Biochemist: The target is a DUF1858 domain-containing protein from Desulfobacter, possibly just one domain of it: MTDKSENSSSTGAIEPGMTVLDIVSTYSATQEVFKRWDDKAGECICCNALFEPLETVSEKYNLDLSALVQELKKAADNCRNRINP

The starting binder is a nanobody, numbered sequentially along its chain: QVQLVESGGGSVQAGGSLRLSCAASGRTEHIFLMAWFRQAPGKERENVAVIFRETGVTYYAESVKGRFTISRDNAKNTVYLQMNSLKPEDTAVYYCAAVSVWYDSSGRLRFEMYWGQGTQVTVSS

Predicted structure:
């Protein structure tokens, strides 16, 4: 198994089926993305939807899912993996 | 495996302030975030504030923004909730929570959530 390609994974690792927790625990820079999107949601996404998939979050708050995923991918590209036991 | 102990609750007049503390002990090395929740009589428990351990990024429920501040003392594994400009609507049992996160041996993301026993906050008009 080649570890080099997995360690350098592109933004394709963020998918609409992932929960908010999955994303913010894997890519710390995504925490600030959700904070910015709280204004659009009208409440704290990480407070109220931490365990919910992005699909559910976008539906609940009437958010543009494609735009949200795109911003999360961009943030993840600028971020080291947070959890590597 | 993580124990959370809240303190600092009590009774206060509207407009007053209280500071809650939550000390974490046990296997704290995997704690990813800590949070405050509250539950008023007849209502569902709601998240009030979150702080991420490593980044220090914070989140607040809209109803408390500008009045409450969550903070952390990393050396003490303790989080605080400074509650200012308190209103009768803030009356609730306040719970500390922690979420620990790790990858297991198969590479799957795992988490555990831990709760304190709660501390009563009562705001009189």
């Amino acid at each position: 198994m080649t570890d080099k390609s997995e360690n350098s994974s592109s933004t394709g690792a963020i998918e609409p089926g992932m929960t908010v927790l999955d994303i913010v625990s894997t890519y710390s820079a995504t925490q600030e993305v959700f904070k910015r999107w709280d204004d659009k949601a009208g409440e704290c996404i990480c407070c109220n939807a931490l365990f919910e998939p992005l699909e559910t979050v976008s539906e609940k708050y009437n958010l543009d899912l494609s735009a949200l995923v795109q911003e999360l991918k961009k943030a993840a590209d600028n971020c080291r993996n947070r959890i590597n036991p | 495996q993580v124990q959370l102990v809240e303190s600092g609750g009590g009774s206060v007049q509207a407009g007053g302030s209280l500071r809650l503390s939550c000390a974490a002990s046990g296997r704290t090395e995997h704690i990813f975030l800590m949070a405050w929740f509250r539950q008023a009589p007849g209502k569902e428990r709601e998240n009030v504030a979150v702080i991420f351990r490593e980044t220090g990024v914070t989140y607040y429920a809209e109803s408390v923004k500008g009045r409450f501040t969550i903070s952390r003392d990393n050396a003490k594994n303790t989080v605080y909730l400074q509650m200012n400009s308190l209103k009768p609507e803030d009356t609730a049992v306040y719970y500390c929570a922690a979420v620990s996160v790790w990858y297991d041996s198969s590479g799957r993301l795992r988490f555990e959530m831990y709760w304190g026993q709660g501390t009563q906050v009562t705001v009189s008009s």

How does it sit?

Structural biologist: Its CDR1 and CDR3 cover a helical patch around the target's Leu21, Val24 and Ser25, and CDR3 also reaches the target's Phe51 in a loop. CDR2 lies along the target helix bearing Gln31 and Lys35 and extends to the loop holding Cys44, Cys46 and Cys47. Every structure and outcome here comes from computation, with nothing measured in an assay.

Biochemist: We begin in CDR1, with phenylalanine 32 to tyrosine. What happens?

Structural biologist: Phe32 rests against the target's Leu21, Val24 and Ser25. The substitution is predicted to diminish binding, and the variant has no reliable pose. The added hydroxyl may be awkward on this largely nonpolar patch.

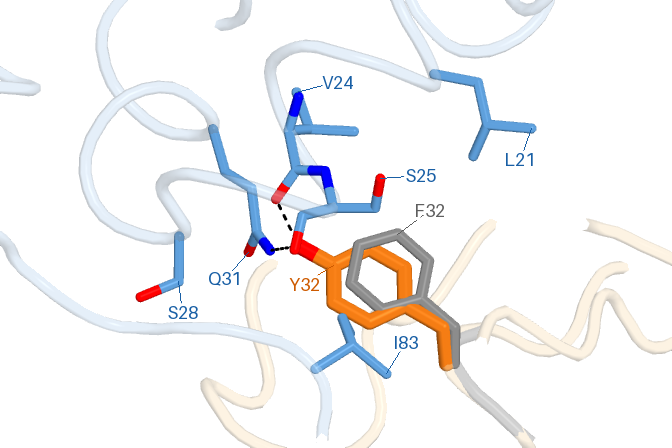
Phenylalanine 32 to tyrosine near the target's Leu21, Val24 and Ser25, with the old side chain gray, the new one orange and target residues blue. Throughout, dashed lines are the polar contacts of just the one model drawn; the text counts only contacts that most of the models share.

Biochemist: What about phenylalanine 111 to leucine, in CDR3?

Structural biologist: That ring contacts the target's Leu21 and Phe51. The predicted effect is negative, with the binder's placement left uncertain. Leucine probably gives up some ring packing without offering another interaction in return.

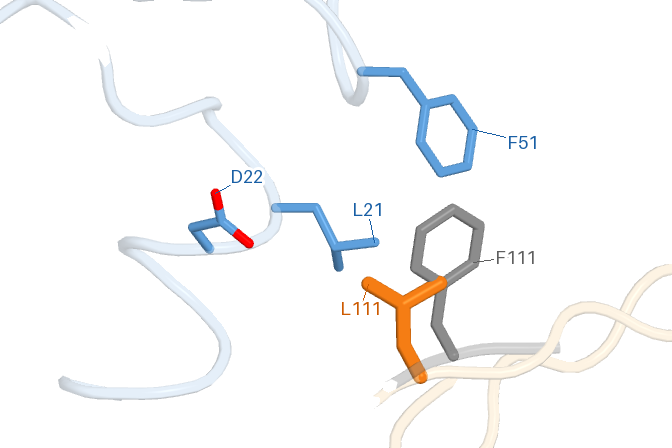
Phenylalanine 111 to leucine beside the target's Leu21, Asp22 and Phe51.

Biochemist: Next comes phenylalanine 32 to glutamine, with leucine 109 to tyrosine.

Structural biologist: Phe32 covers the target's Leu21 patch, while Leu109 in CDR3 touches the target's Asp22. Together they are predicted to diminish binding, and no dependable pose emerges. Either the polar amide or the bulkier ring could be responsible.

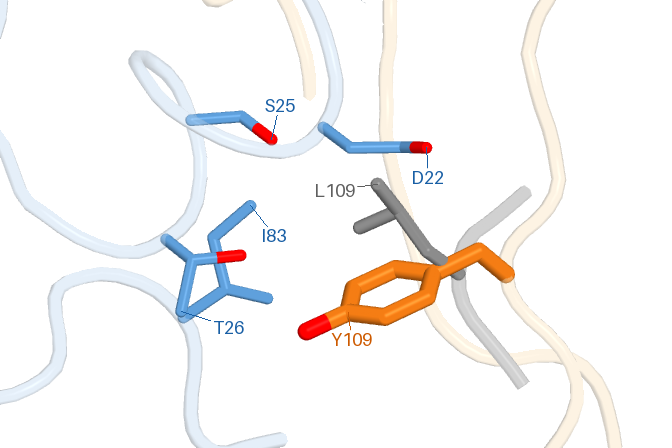
Leucine 109 to tyrosine, laid onto the earlier design's pose, near the target's Asp22, Ser25 and Thr26.

Biochemist: And threonine 58 to asparagine, with phenylalanine 111 to leucine?

Structural biologist: Thr58 in CDR2 makes a backbone hydrogen bond to the target's Lys35, and Phe111 meets the target's Leu21 and Phe51. The predicted effect is negative, again without a trustworthy pose. Leu111 alone does likewise, so we learn little about Asn58. The starting sequence remains the working design.

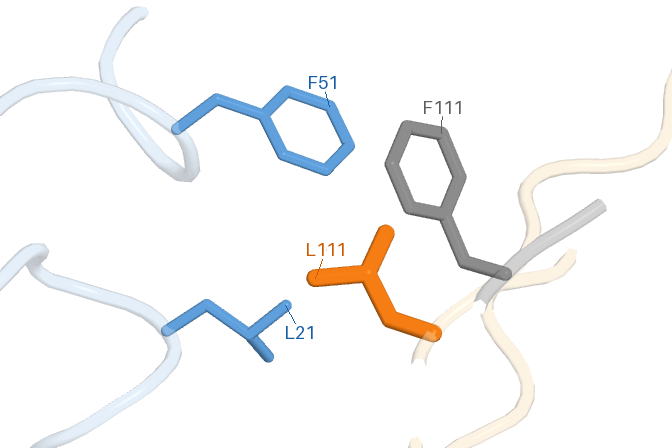
Phenylalanine 111 to leucine with the target's Leu21 and Phe51.

Biochemist: How about valine 57 to isoleucine, with phenylalanine 111 to glutamine?

Structural biologist: Val57 in CDR2 lies against the target's Gln31 and Glu32, and Phe111 against its Leu21 and Phe51. This pair is predicted to boost binding, and both substitutions enter the working design.

Ile57 touches the target's Glu32. Gln111 keeps the Leu21 contact, leaves Phe51 and forms a hydrogen bond to the target's Asp22. Elsewhere, the binder's Val101 picks up the target's Ser25, while the binder's Tyr59 loses the target's Phe34. An amide can donate a hydrogen bond to aspartate, as leucine cannot, which may explain the contrast. Ile57 could contribute too.

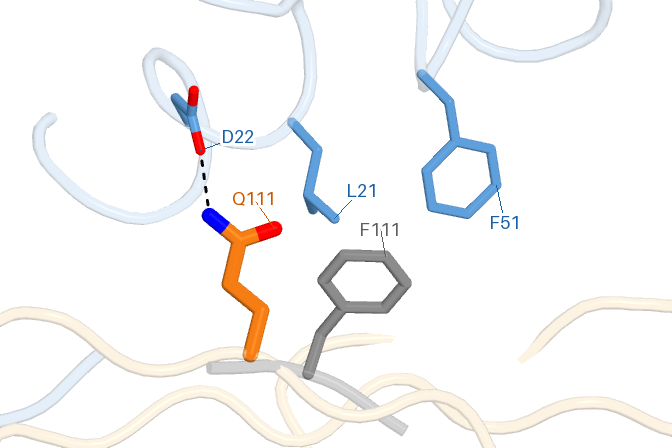
Phenylalanine 111 to glutamine among the target's Leu21, Asp22 and Phe51.

Biochemist: From that working design, what does leucine 109 to valine do?

Structural biologist: Leu109 now only grazes the target's Ser25, Thr26 and Pro85. Shortening it is predicted to diminish binding. Val109 holds no consistent target contact, so leucine's reach may matter, though such light contacts explain the result only weakly.

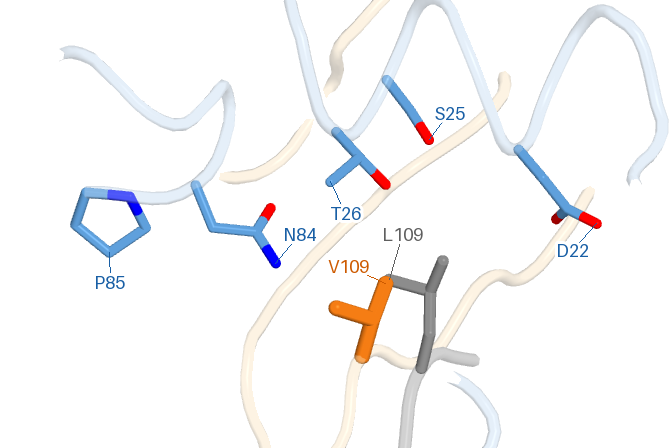
Leucine 109 to valine near the target's Ser25, Thr26 and Pro85.

Biochemist: This round combines phenylalanine 32 to alanine and phenylalanine 52 to tyrosine.

Structural biologist: Phe32 covers the target's Leu21, Val24 and Ser25, and Phe52 in CDR2 sits against its Val24 and Gln31. The predicted effect is strongly negative, with no settled pose. Removing one ring and adding a hydroxyl to the other may spoil packing around the target's Val24, but their shares are unknown.

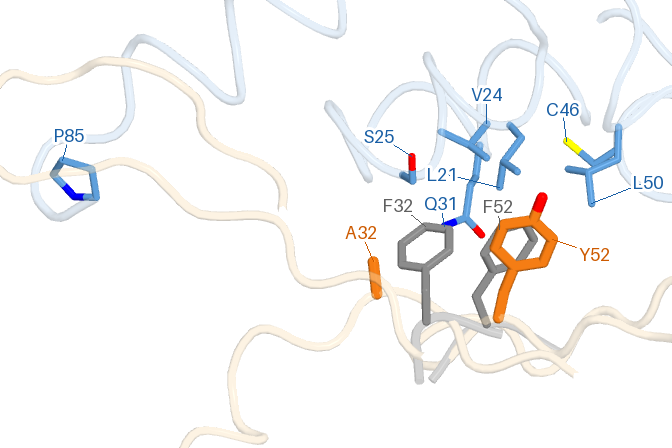
Phenylalanine 52 to tyrosine and phenylalanine 32 to alanine around the target's Leu21, Val24, Ser25 and Gln31.

Biochemist: What of phenylalanine 32 to leucine, with tyrosine 59 to lysine?

Structural biologist: Phe32 is on the same patch. Tyr59 in CDR2 hydrogen-bonds to the target's backbone at Gln31 and Lys35, and nestles against its Lys35, Cys44, Cys46 and Cys47. The pair is predicted to diminish binding sharply, and the pose is unresolved. Lysine would remove the ring and put a positive charge beside the target's Lys35, although this round cannot separate the substitutions.

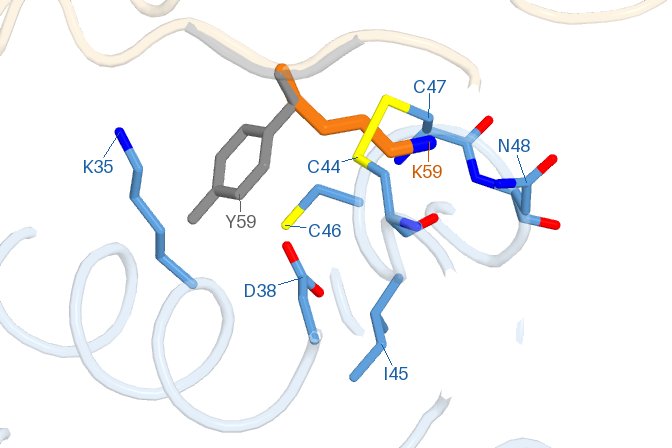
Tyrosine 59 to lysine, laid onto the earlier design's pose, near the target's Lys35, Asp38, Cys44, Cys46 and Cys47.

Biochemist: And phenylalanine 52 to proline, alone?

Structural biologist: Phe52 spans the target's Val24 and Gln31. Here the predicted effect is large and negative, and the binder finds no convincing placement. Proline lacks the ring's reach and restricts the backbone, so both packing and CDR2 shape may suffer.

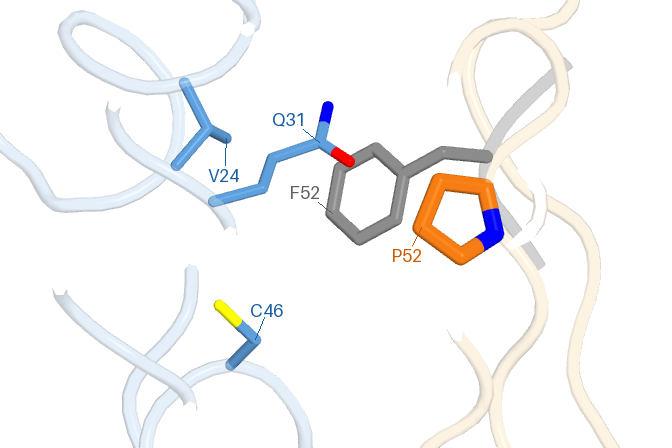
Phenylalanine 52 to proline beside the target's Val24, Gln31 and Cys46.

Biochemist: Suppose we combine phenylalanine 32 to tyrosine with phenylalanine 52 to tyrosine.

Structural biologist: Both rings touch the target's Val24, with Phe32 also on its Leu21 and Ser25, and Phe52 on its Gln31. That is predicted to diminish binding greatly, leaving no reliable pose. Burying hydroxyls without partners could be costly. Tyr32 alone is unfavorable in the starting design, so Tyr52 cannot be assigned the whole loss.

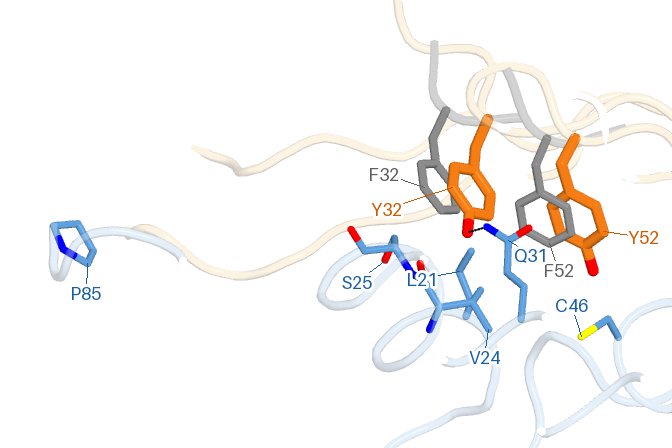
Phenylalanines 32 and 52 to tyrosine around the target's Leu21, Val24, Ser25 and Gln31.

Biochemist: Now take phenylalanine 32 to leucine by itself.

Structural biologist: The ring again starts on the target's Leu21, Val24 and Ser25. The predicted effect is positive, and Leu32 joins the working design. It retains only the Ser25 contact, and the binder's Tyr103 lets go of the target's Pro85, so contacts do not explain the gain. A smaller nonpolar side chain may simply fit more comfortably. This also points to Lys59 as the problem in the earlier pairing.

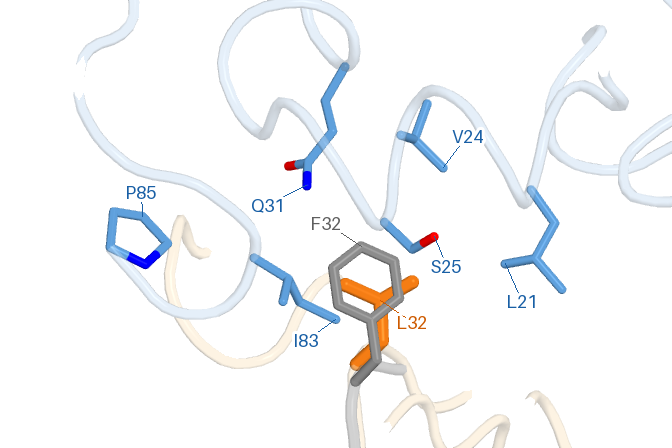
Phenylalanine 32 to leucine near the target's Leu21, Val24, Ser25 and Pro85.

Biochemist: What follows from leucine 32 to aspartate, with isoleucine 57 to phenylalanine?

Structural biologist: Leu32 touches the target's Ser25, and Ile57 the target's Glu32. These substitutions are predicted to diminish binding substantially, with no credible pose. A charge near the nonpolar patch could be responsible, as could crowding by the new ring.

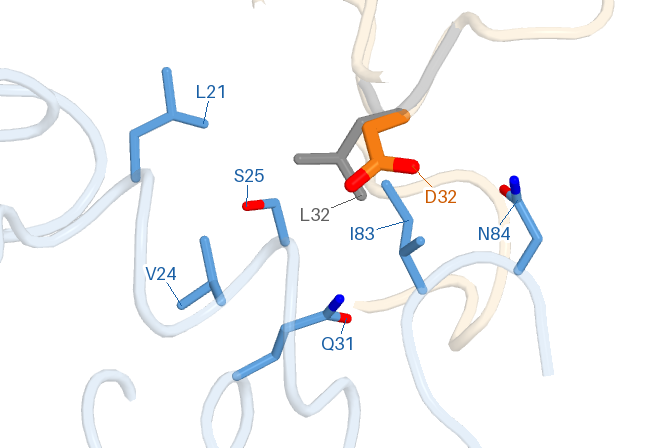
Leucine 32 to aspartate, laid onto the earlier design's pose, near the target's Leu21, Val24 and Ser25.

Biochemist: And leucine 33 to isoleucine, with isoleucine 57 to glutamate?

Structural biologist: Leu33 in CDR1 just brushes the target's Leu50, while Ile57 leans on the target's Glu32. The predicted effect is strongly negative, and the pose is uncertain. Repulsion between the two glutamates is plausible, but the altered branching at position 33 might also disturb CDR1.

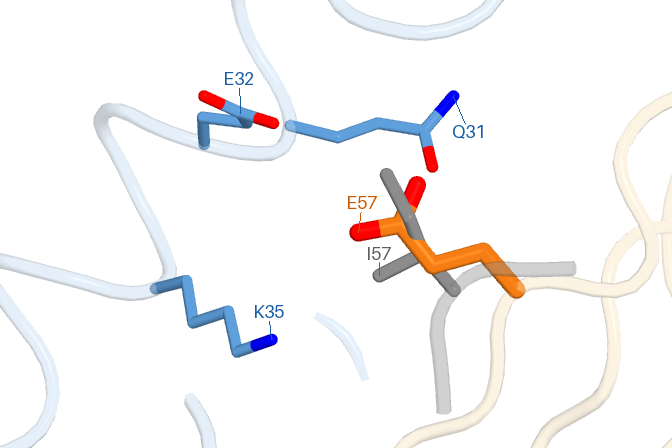
Isoleucine 57 to glutamate beside the target's Gln31, Glu32 and Lys35.

Biochemist: What about threonine 55 to asparagine, in CDR2?

Structural biologist: Thr55 hydrogen-bonds to the target's Gln31. Replacing it is predicted to diminish binding markedly, and no firm pose remains. Asparagine is also polar, but its hydrogen-bonding atoms sit farther out, so the exact geometry probably matters.

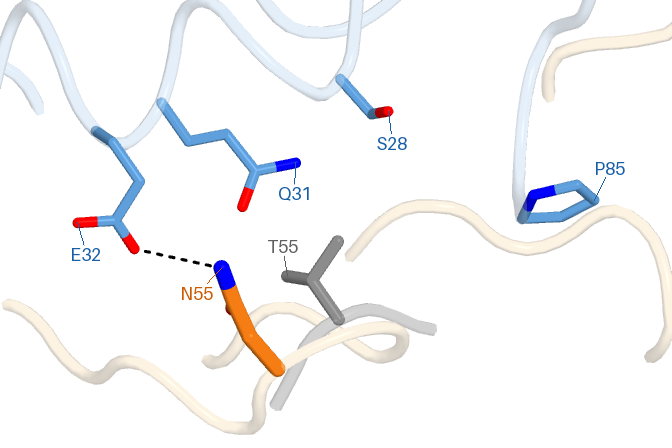
Threonine 55 to asparagine near the target's Ser28, Gln31 and Glu32.

Biochemist: Then there is valine 50 to tyrosine, with tyrosine 59 to glutamate.

Structural biologist: Val50 in CDR2 touches the target's Cys47. Tyr59 bonds to the target's Gln31 backbone and lies against its Lys35, Cys44 and Cys46. The predicted effect is heavily negative, without a dependable pose. Glutamate, like lysine, probably cannot replace that ring, though Tyr50 may also crowd the cysteine loop.

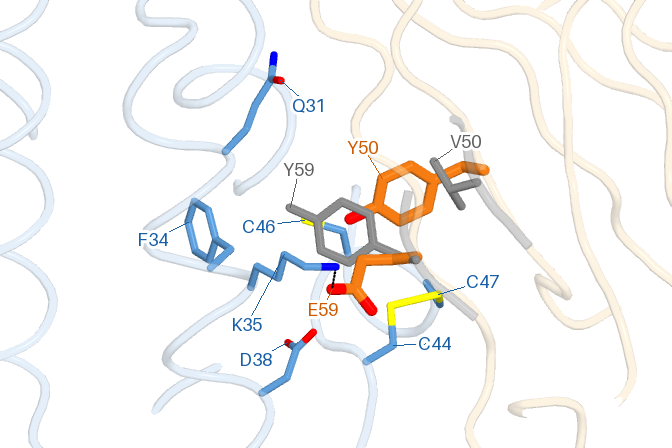
Tyrosine 59 to glutamate and valine 50 to tyrosine near the target's Lys35, Asp38, Cys44, Cys46 and Cys47.

Biochemist: How does valine 101 to alanine fare, in CDR3?

Structural biologist: Val101 contacts the target's Ser25 and Ile83. Predicted binding is essentially unchanged, so the working design keeps valine. Ala101 only skims the target's Ser25, suggesting that valine's extra packing contributes little.

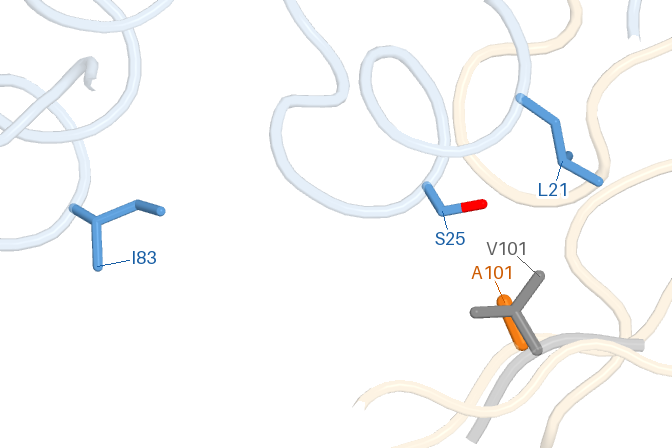
Valine 101 to alanine near the target's Leu21, Ser25 and Ile83.

Biochemist: And valine 99 to isoleucine, together with valine 101 to alanine?

Structural biologist: Val99 in CDR3 touches the target's Leu21, and Val101 its Ser25 and Ile83. The pair is predicted to boost binding greatly, and both are carried forward.

Ile99 keeps the target's Leu21 and also reaches its Phe51, while Ala101 stays lightly on its Ser25. The binder's Tyr59 regains packing against the target's Phe34 and adds hydrogen bonds to the backbone of Phe34 and Lys35. Since Ala101 alone is neutral, Ile99 probably drives the gain by filling nonpolar space, though it may depend on the alanine nearby.

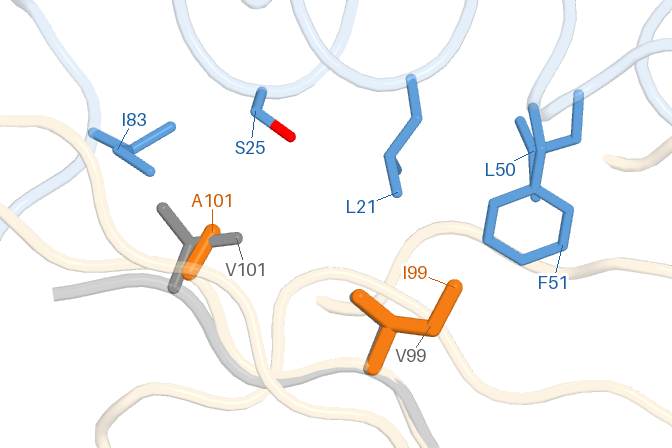
Valine 99 to isoleucine and valine 101 to alanine, with the old binder laid onto the new pose, near the target's Leu21, Ser25 and Phe51.

Biochemist: Which design comes out best overall?

Structural biologist: The one carrying Leu32, Ile57, Ile99, Ala101 and Gln111: QVQLVESGGGSVQAGGSLRLSCAASGRTEHILLMAWFRQAPGKERENVAVIFRETGITYYAESVKGRFTISRDNAKNTVYLQMNSLKPEDTAVYYCAAISAWYDSSGRLRQEMYWGQGTQVTVSS

Its modelled interface is confident, and its predicted binding is far better than the starting design's.

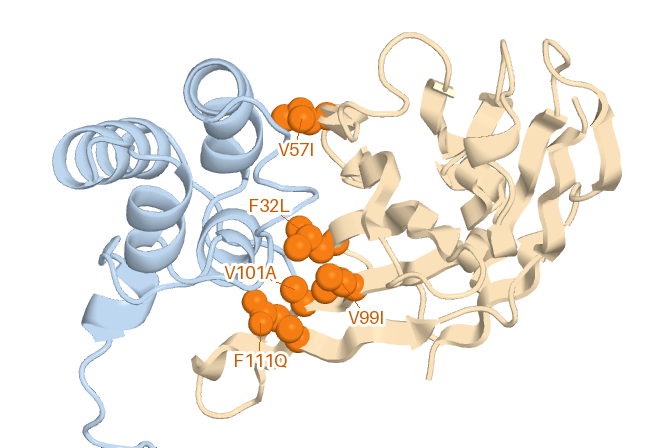
The final complex, with the target pale blue, the binder pale orange and side chains that differ from the start as orange spheres.

Biochemist: So what does this target want from a binder?

Structural biologist: The predictions favor nonpolar side chains of the right size around the target's Leu21, Val24 and Phe51. On the binder, that means Ile99 and Met113 against the target's Phe51, Phe52 over its Val24, and Leu32 and Leu109 by its Ser25. Position 101 can be small.

They also favor precisely placed polar groups. The binder's Thr55 bonds to the target's Gln31, the backbone of its Thr58 to the target's Lys35, and its Tyr59 to the target's helix backbone while lying against the cysteine loop. Gln111 bonds to the target's Asp22 and Ser25, though its predicted benefit appears only together with Ile57.

The predictions argue against lysine at binder position 59, proline at 52, asparagine at 55, valine at 109, and, in the starting design, tyrosine at 32 or leucine at 111. Acidic residues at 32, 57 or 59 and tyrosine at 52 also look best avoided, though that evidence comes only from paired substitutions.